The target is a pentatricopeptide repeat-containing protein from Mesangiospermae.

Target sequence: MDECEKIFSRMSDRKDDLSWNSMISGYRHNNLWYKAMVLGLFMIQRGQRLDHFTFVTVLCACASVATLERGMELHASALRARLESNVLVGGALVAMYSQCRRIDFALRVFDMMPKRNVYSWNSMISGYARHGYGEKALRLFSRMVQSGQRLDHICQCS

Starting minibinder sequence: MSEKEEEIRNAEKQFREVARVFAEYLERLAEENGEGSEEVRKAKREAKEYMELKKEYIEELREA

Structure prediction before any mutation:
């Protein structure tokens, strides 16, 4: 039996409000990125609600695995959950698309965010640099400084 | 490898990757505009500022 199916069956049998969020966080803390991503996608597909912190964890896991198809699925799920304007979720989406080598999708999310944090700026800048777009990366850094963004390096994925 | 050690390793990898790409861009810019041009001086300053912020982040990870 698939590991996700086994977990789901066990939780259903107990009939308690065990937090899927706690299990996904536990996988993340043990550096089991793939398992965290797969469980998160499985739970979303089964209609379970993930809070925005857990959604960020699953998106960061997806970025680490760098799978575009699963990332697009997570993006659609975030839209259905009305999380697209959340600054942490938006930053995680930017990072995920950048790691999936779709900087065009990352920029689209970035430009539509009503509010940005240092993580989303850094994800775009690093994404441009990773794709060899050094000029665009530096121009974006200039834009970040001109916007008055406080310069810190807190990673939302940790 | 611990979660912290992996995070530091990934940040160091990103640091080196960005540094390489910025160096390549700055070399091309200097060839096109001249080493002393305003365009090159500004780009060098901005690249240095960004790389210093990434270095500070890595140092904070090591100390935490």
């Amino acid at each position: 039996m698939d590991e996700c199916e086994k977990i789901f069956s066990r939780m259903s049998d107990r009939k308690d409000d065990l937090s899927w969020n706690s299990m996904i966080s536990g996988y993340r803390h043990n550096n089991l990125w793939y398992k965290a991503m797969v469980l998160g996608l499985f739970m979303i597909q089964r209609g379970q609600r993930l809070d925005h912190f857990t959604f960020v964890t699953v998106l960061c896991a997806c970025a680490s695995v760098a799978t575009l198809e699963r990332g697009m699925e997570l993006h659609a799920s975030a839209l259905r959950a009305r999380l697209e304007s959340n600054v942490l979720v938006g930053g995680a989406l930017v990072a995920m698309y950048s790691q999936c080598r779709r900087i065009d999708f990352a920029l689209r999310v970035f430009d539509m965010m009503p509010k940005r944090n240092v993580y989303s700026w850094n994800s775009m800048i690093s994404g441009y640099a990773r794709h060899g777009y050094g000029e665009k990366a530096l121009r974006l850094f200039s834009r970040m400084v001109q916007s008055g963004q406080r310069l810190d390096h807190i990673c939302q994925c940790s | 490898m611990s979660e912290k050690e992996e995070e530091i390793r990934n940040a160091e990898k990103q640091f080196r990757e960005v540094a390489r790409v910025f160096a390549e861009y700055l070399e091309r810019l200097a060839e096109e505009n001249g080493e002393g041009s305003e365009e090159v001086r500004k780009a060098k300053r901005e690249a240095k500022e960004y790389m210093e912020l990434k270095k500070e982040y890595i140092e904070e990870l090591r100390e935490a």

Every structure and binding outcome here is predicted by computer rather than measured.

## Candidate 1: E46F

Problem: E46, on the binder's second helix, hydrogen-bonds to target S142. Can you tell me whether binding gets worse or better with E46F?

Solution: Far worse, most likely. The binder has no reliable placement, perhaps because phenylalanine adds bulk and cannot form that hydrogen bond. The starting design remains the reference, the best so far.

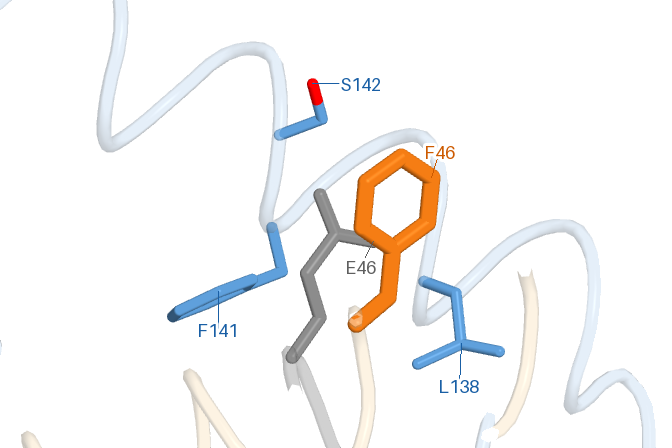
E46F near target L138, F141 and S142, with the old side chain gray, the new one orange and target residues blue. Throughout, dashed lines are the polar contacts of just the one model drawn; some don't hold up in repeat predictions, and the text doesn't count them.

## Candidate 2: Y25L and E46R

Problem: Binder Y25, on the first helix, rests against target G134, E135 and L138, while binder E46 bonds to target S142. Would you expect Y25L with E46R to help engagement?

Solution: No, they should hinder it severely. No convincing complex emerges. Losing the ring's broad surface or reversing the charge could each be responsible.

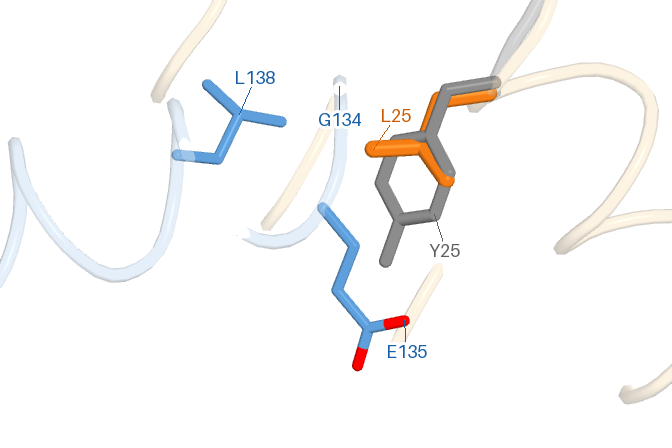
Y25L overlaid on the reference pose, beside target G134, E135 and L138.

## Candidate 3: V18H and Y50H

Problem: Binder V18 touches target A129. Binder Y50 hydrogen-bonds to target N122 and S126 and lies against I125 and F141. What is the expected effect of V18H with Y50H?

Solution: They are expected to diminish binding greatly, leaving the binder's position uncertain. Histidine is more polar than valine and shorter than tyrosine, so either site may fit poorly.

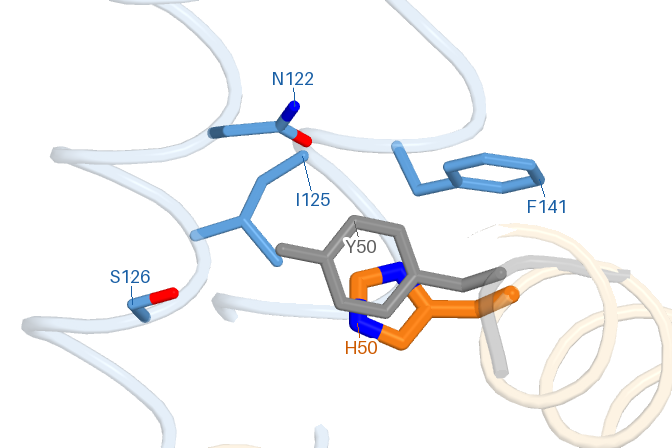
Y50H among target N122, I125, S126 and F141.

## Candidate 4: E46Y

Problem: Say we engineer E46Y into the binder, again replacing the partner of target S142. Gain, loss, or no real change?

Solution: A predicted loss, with no dependable pose. Tyrosine can hydrogen-bond, but its hydroxyl sits on a long, rigid ring that probably cannot stand in for glutamate.

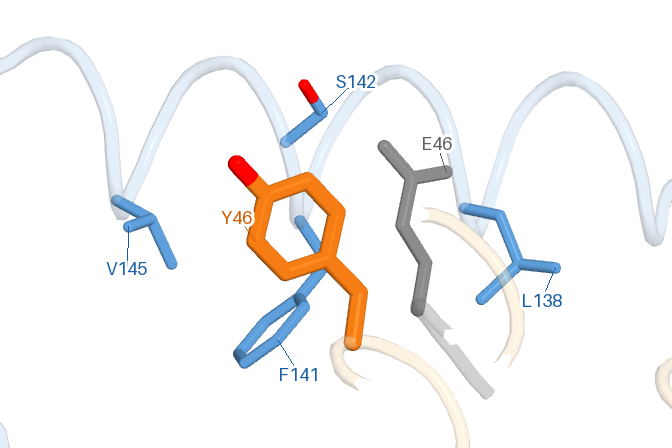
E46Y near target L138, F141, S142 and V145.

## Candidate 5: Q14E

Problem: Q14, on the binder's first helix, only grazes target Q99 and R130. Does binding get worse or better with Q14E?

Solution: Better, most likely. E14 forms a salt bridge with target R130 and nestles against S126, hydrogen-bonding to it. Adding a complementary charge with little change in shape apparently outweighs two lost links, binder M1 to target N31 and binder E3 to target R28. Q14E joins the reference.

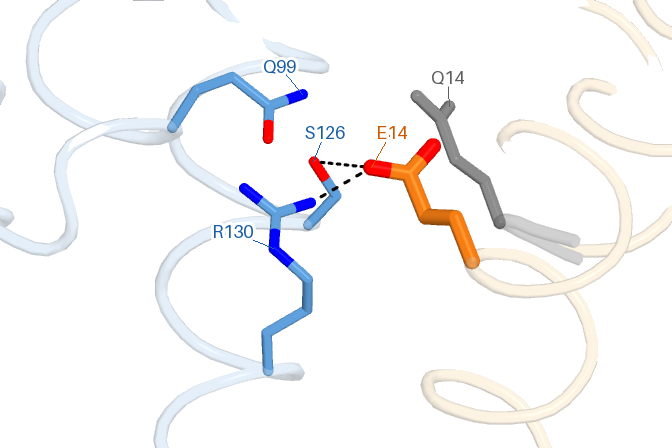
Q14E with target Q99, S126 and R130.

## Candidate 6: L53D

Problem: L53, on the binder's second helix, leans on target L151. Would you expect L53D to help this binder engage the target?

Solution: No, it should hinder engagement badly. No trustworthy arrangement appears. A short, charged aspartate is probably costly to bury against leucine.

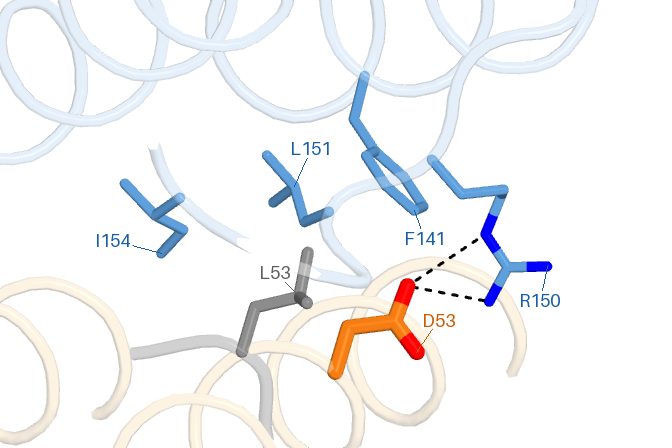
L53D near target F141, R150, L151 and I154.

## Candidate 7: F22Q and E46D

Problem: Binder F22 covers target G134, A137 and L138. Binder E46 touches target F141 and bonds to S142. A short answer, please: what should F22Q with E46D do?

Solution: They are expected to diminish binding sharply, and the pose is unresolved. Glutamine may be too polar for this patch, aspartate too short to reach its partner, or both.

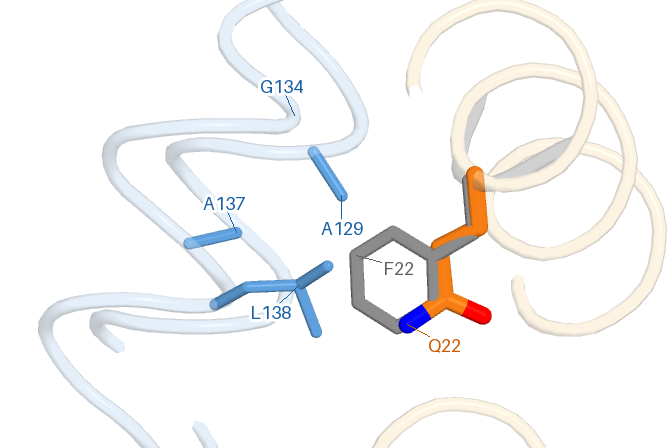
F22Q overlaid on the reference pose, beside target G134, A137 and L138.

## Candidate 8: E56R

Problem: E56, on the binder's second helix, has no lasting contact with the target. Say we introduce E56R. Gain, loss, or no real change?

Solution: A predicted gain. R56 also lacks a steady partner, although the distant salt bridge from binder E3 to target R28 returns. Local contacts do not explain the improvement. E56R is carried forward with Q14E.

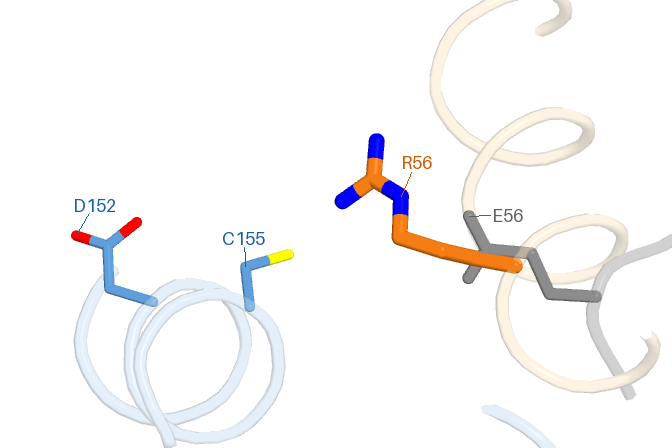
E56R with target D152 and C155.

## Candidate 9: E3N and E17D

Problem: Binder E3 pairs with target R28, and binder E17 brushes target R130. Can you tell me whether E3N with E17D makes binding worse or better?

Solution: Worse, most likely. N3 only skims target R28 and H29, D17 has no stable contact, and binder E46 stops packing against target F141. The lost salt bridge is a plausible cause, though this candidate cannot separate the mutations.

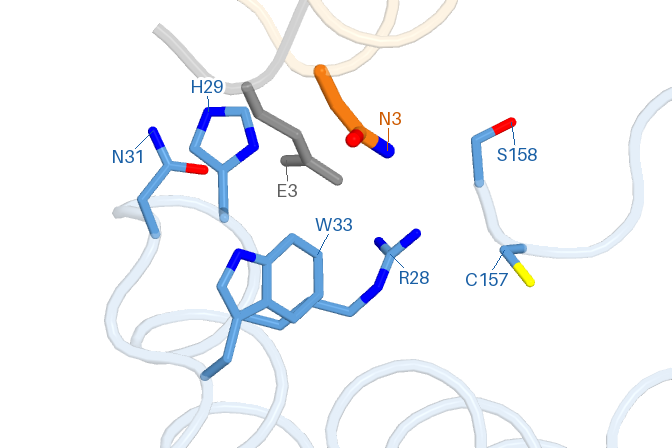
E3N near target R28, H29, N31 and W33.

## Candidate 10: Y50E

Problem: Binder Y50 sits against target I125 and F141. Would you expect Y50E to help?

Solution: No, it should strongly hinder engagement. The binder cannot be placed with confidence, probably because a charged carboxylate is a poor substitute for a ring on this hydrophobic surface.

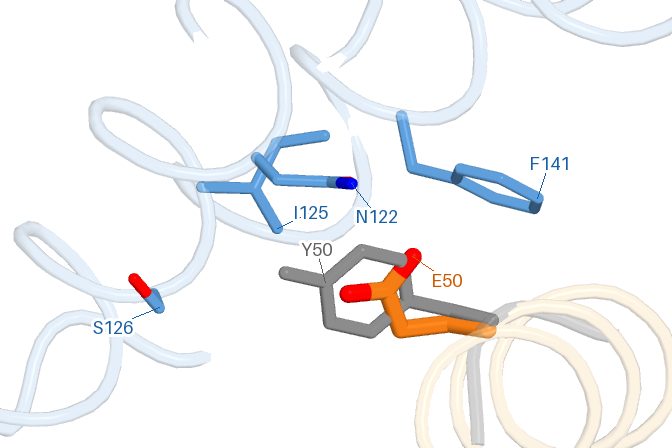
Y50E overlaid on the reference pose, among target N122, I125, S126 and F141.

## Candidate 11: E6P and L53Y

Problem: Binder E6 hydrogen-bonds to target N31, and binder L53 contacts target F141 and L151. What is the expected effect of E6P with L53Y?

Solution: They are expected to diminish binding. Y53 reaches target V118, N122, L151 and I154, hydrogen-bonding to N122, but P6 has no steady partner. Binder E3 loses its salt bridge, and target S126 loses its bond to binder E14 and its packing with binder V18. Proline may disturb the first helix, or the larger tyrosine may displace it.

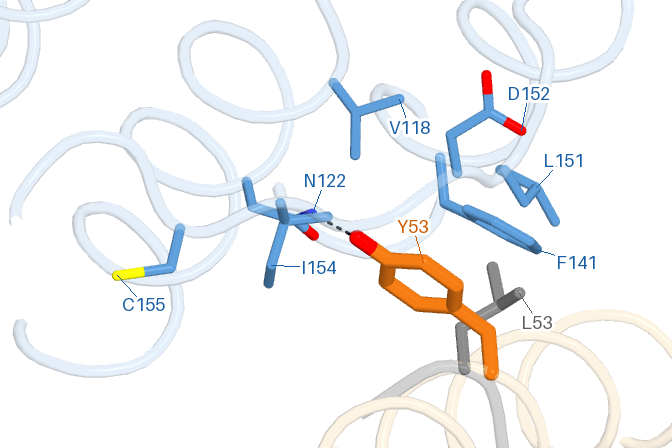
L53Y among target V118, N122, L151 and I154.

## Candidate 12: E46H and Y50V

Problem: Binder E46 and Y50 both touch target F141, and respectively meet target S142 and I125. Say we introduce E46H and Y50V. Gain, loss, or no real change?

Solution: A large predicted loss, without a credible pose. Valine may leave a gap where the ring was, and histidine may miss glutamate's hydrogen bond.

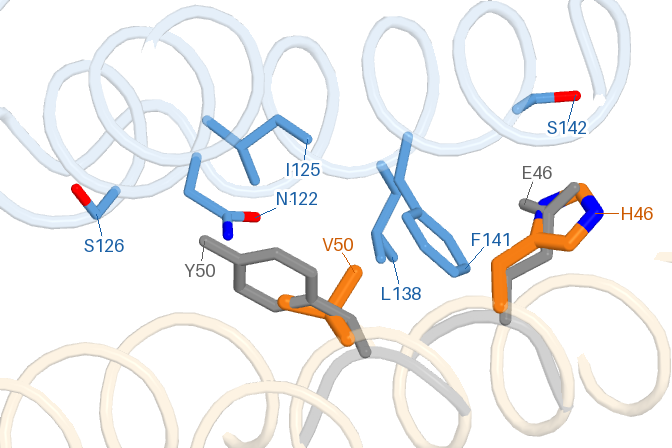
Y50V and E46H overlaid on the reference pose, near target I125, F141 and S142.

## Candidate 13: M1L and F22I

Problem: Binder M1 makes a backbone hydrogen bond to target N31, and binder F22 covers target G134, A137 and L138. Is binding worse or better with M1L and F22I?

Solution: Far worse, most likely. L1 holds no contact, and I22 scarcely reaches target G134 and L138. The binder shifts, losing its E3 and E14 salt bridges and E46's packing against target F141. Hydrophobicity without the ring's reach may be insufficient at position 22, though M1L could contribute.

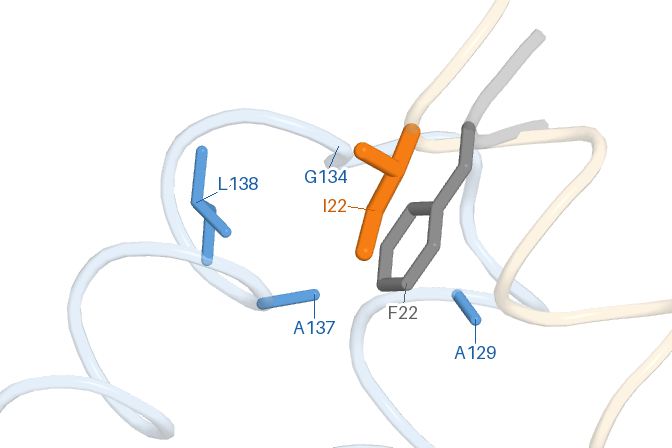
F22I beside target A129, G134, A137 and L138.

## Candidate 14: L53Y

Problem: Binder L53 rests on target F141 and L151. Would you expect L53Y alone to help engagement?

Solution: No, it should hinder it greatly. Y53 meets target V118 and N122 instead. Binder E14 loses its bond to target S126, binder V18 its packing there, and binder E46 its packing against target F141. Accommodating the ring seems to unsettle both helices, even without proline.

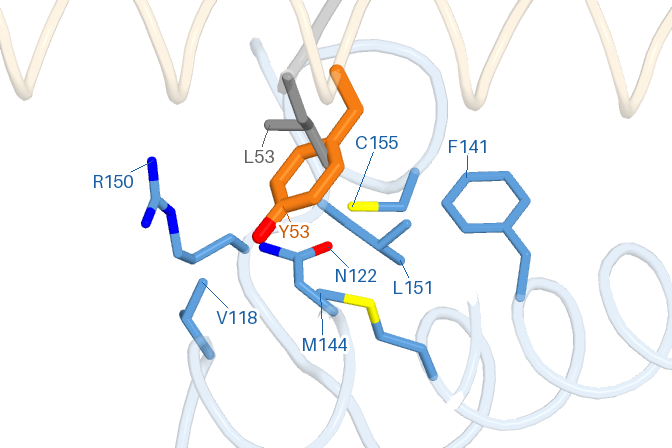
L53Y with target V118, N122, F141 and L151.

## Candidate 15: L53Y and K54R

Problem: Binder L53 contacts target F141 and L151, while its neighbor K54 just grazes target S126. What is the expected effect of L53Y with K54R?

Solution: They are expected to enhance binding. Y53 hydrogen-bonds to target N122 and packs against it, L151 and I154. R54 bonds to target S126 and touches I154. Binder E14's bond and V18's packing to target S126 disappear, and binder V21 replaces F22 against target G134.

Since L53Y alone fares poorly, K54R makes the difference in this pairing, perhaps because its long side chain gives the serine a replacement partner. Both mutations enter the reference.

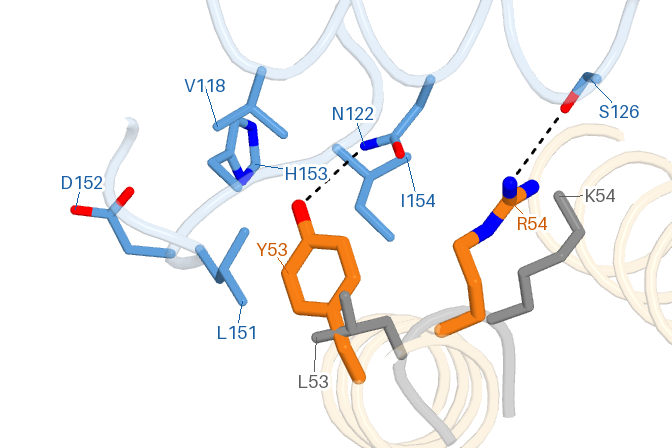
L53Y and K54R among target N122, S126, L151 and I154.

## Candidate 16: E6R

Problem: Binder E6 now hydrogen-bonds to target W33. Say we engineer in E6R. Gain, loss, or no real change?

Solution: No real change is predicted. R6 lightly brushes target N31 and W33, suggesting that the original bond contributes little. The reference keeps E6.

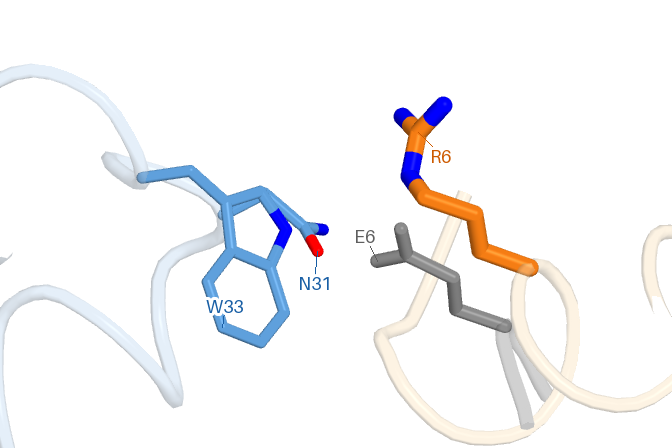
E6R beside target N31 and W33.

## Candidate 17: E17D

Problem: Binder E17 makes only glancing contact with target A129 and R130. Does binding get worse or better with E17D?

Solution: Most likely neither. D17 still skims target A129, and binder K13 approaches the like-charged target R130 without evident cost. This points toward E3N as the trouble in candidate 9, although the reference has since changed. E17 stays.

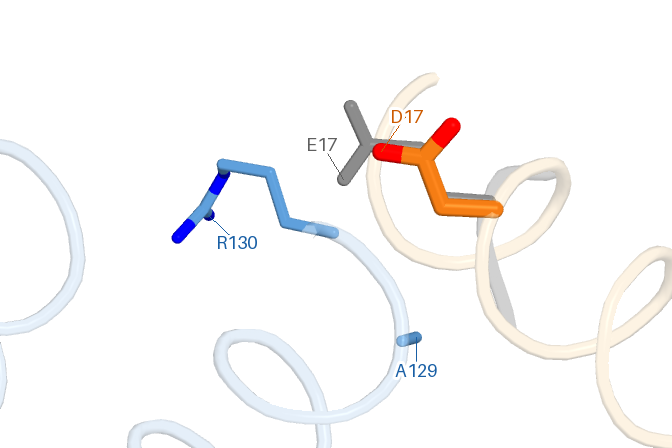
E17D beside target A129 and R130.

## Candidate 18: V21R and Y57M

Problem: Binder V21 fits against target A129, G132 and G134, and binder Y57 against target H153 and I154. Would you expect V21R with Y57M to help?

Solution: No, they should hinder engagement severely. R21 lies against target A129 and R130, and M57 against target V118. Other contacts form with target S126 and R130, but binder V18 leaves target A129 and binder E46 loses its bond to target S142. Arginine may be too large for the glycine-lined patch, though Y57M could share the blame.

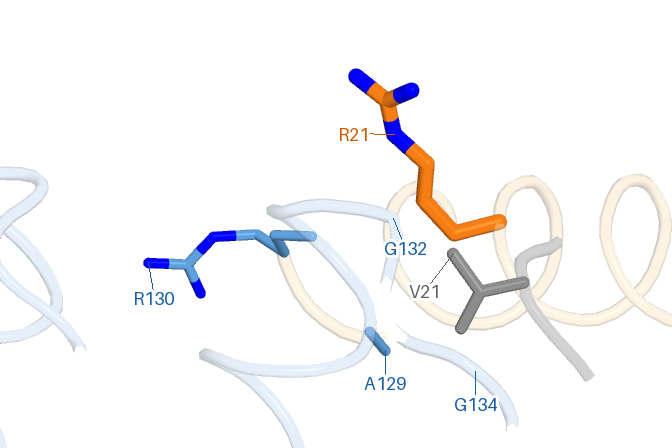
V21R near target A129, R130, G132 and G134.

## Candidate 19: A43F and Y57E

Problem: On the binder's second helix, A43 hardly reaches target L138, while Y57 rests on target H153 and I154. What is the expected effect of A43F with Y57E?

Solution: They are expected to enhance binding. F43 packs against target L138 and F141. E57 keeps tyrosine's partners and adds hydrogen bonds to target H153 and the I154 backbone. The pose shifts, linking binder E3 to target W33 and binder E14 to target Q99, while binder V18, V21 and F22 give up some packing. Added hydrophobic coverage and new hydrogen bonds may both help, but neither mutation is tested alone. Both are kept.

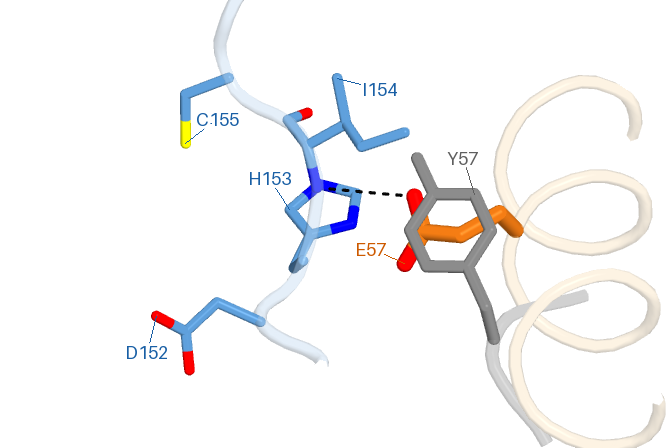
Y57E with target D152, H153, I154 and C155.

## What this target wants

Candidate 19 is the best design, with far better predicted binding than the start and a confidently modelled interface. It carries Q14E, A43F, L53Y, K54R, E56R and Y57E.

Final sequence: MSEKEEEIRNAEKEFREVARVFAEYLERLAEENGEGSEEVRKFKREAKEYMEYRKREIEELREA

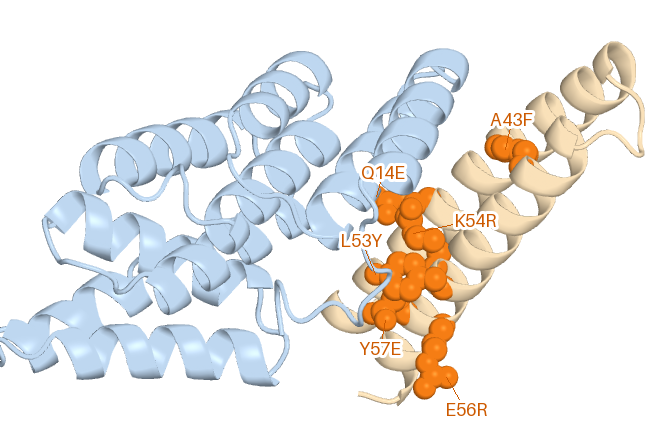
The final complex, with the target pale blue, the binder pale orange and side chains differing from the start as orange spheres.

The predictions favor an aromatic core, with binder F22, Y25, F43 and Y50 covering the surface around target L138 and F141, flanked by compact binder V18 and V21. Around it they favor matched polar groups: binder E14 at target R130, binder E57 at target H153 and I154, and binder Y53 only when accompanied by R54, which reaches target S126. Glutamate seems worth keeping at binder positions 3 and 46, although E46 ends up packing against target F141 and V145 without its earlier hydrogen bond. Binder R56 is favored for unclear reasons, while E6R and E17D appear tolerated.

The predictions argue against acidic residues at binder positions 50 and 53 and, less certainly because the mutations come in pairs, against removing the rings at 22 and 25 or placing bulky polar side chains at 18 and 21.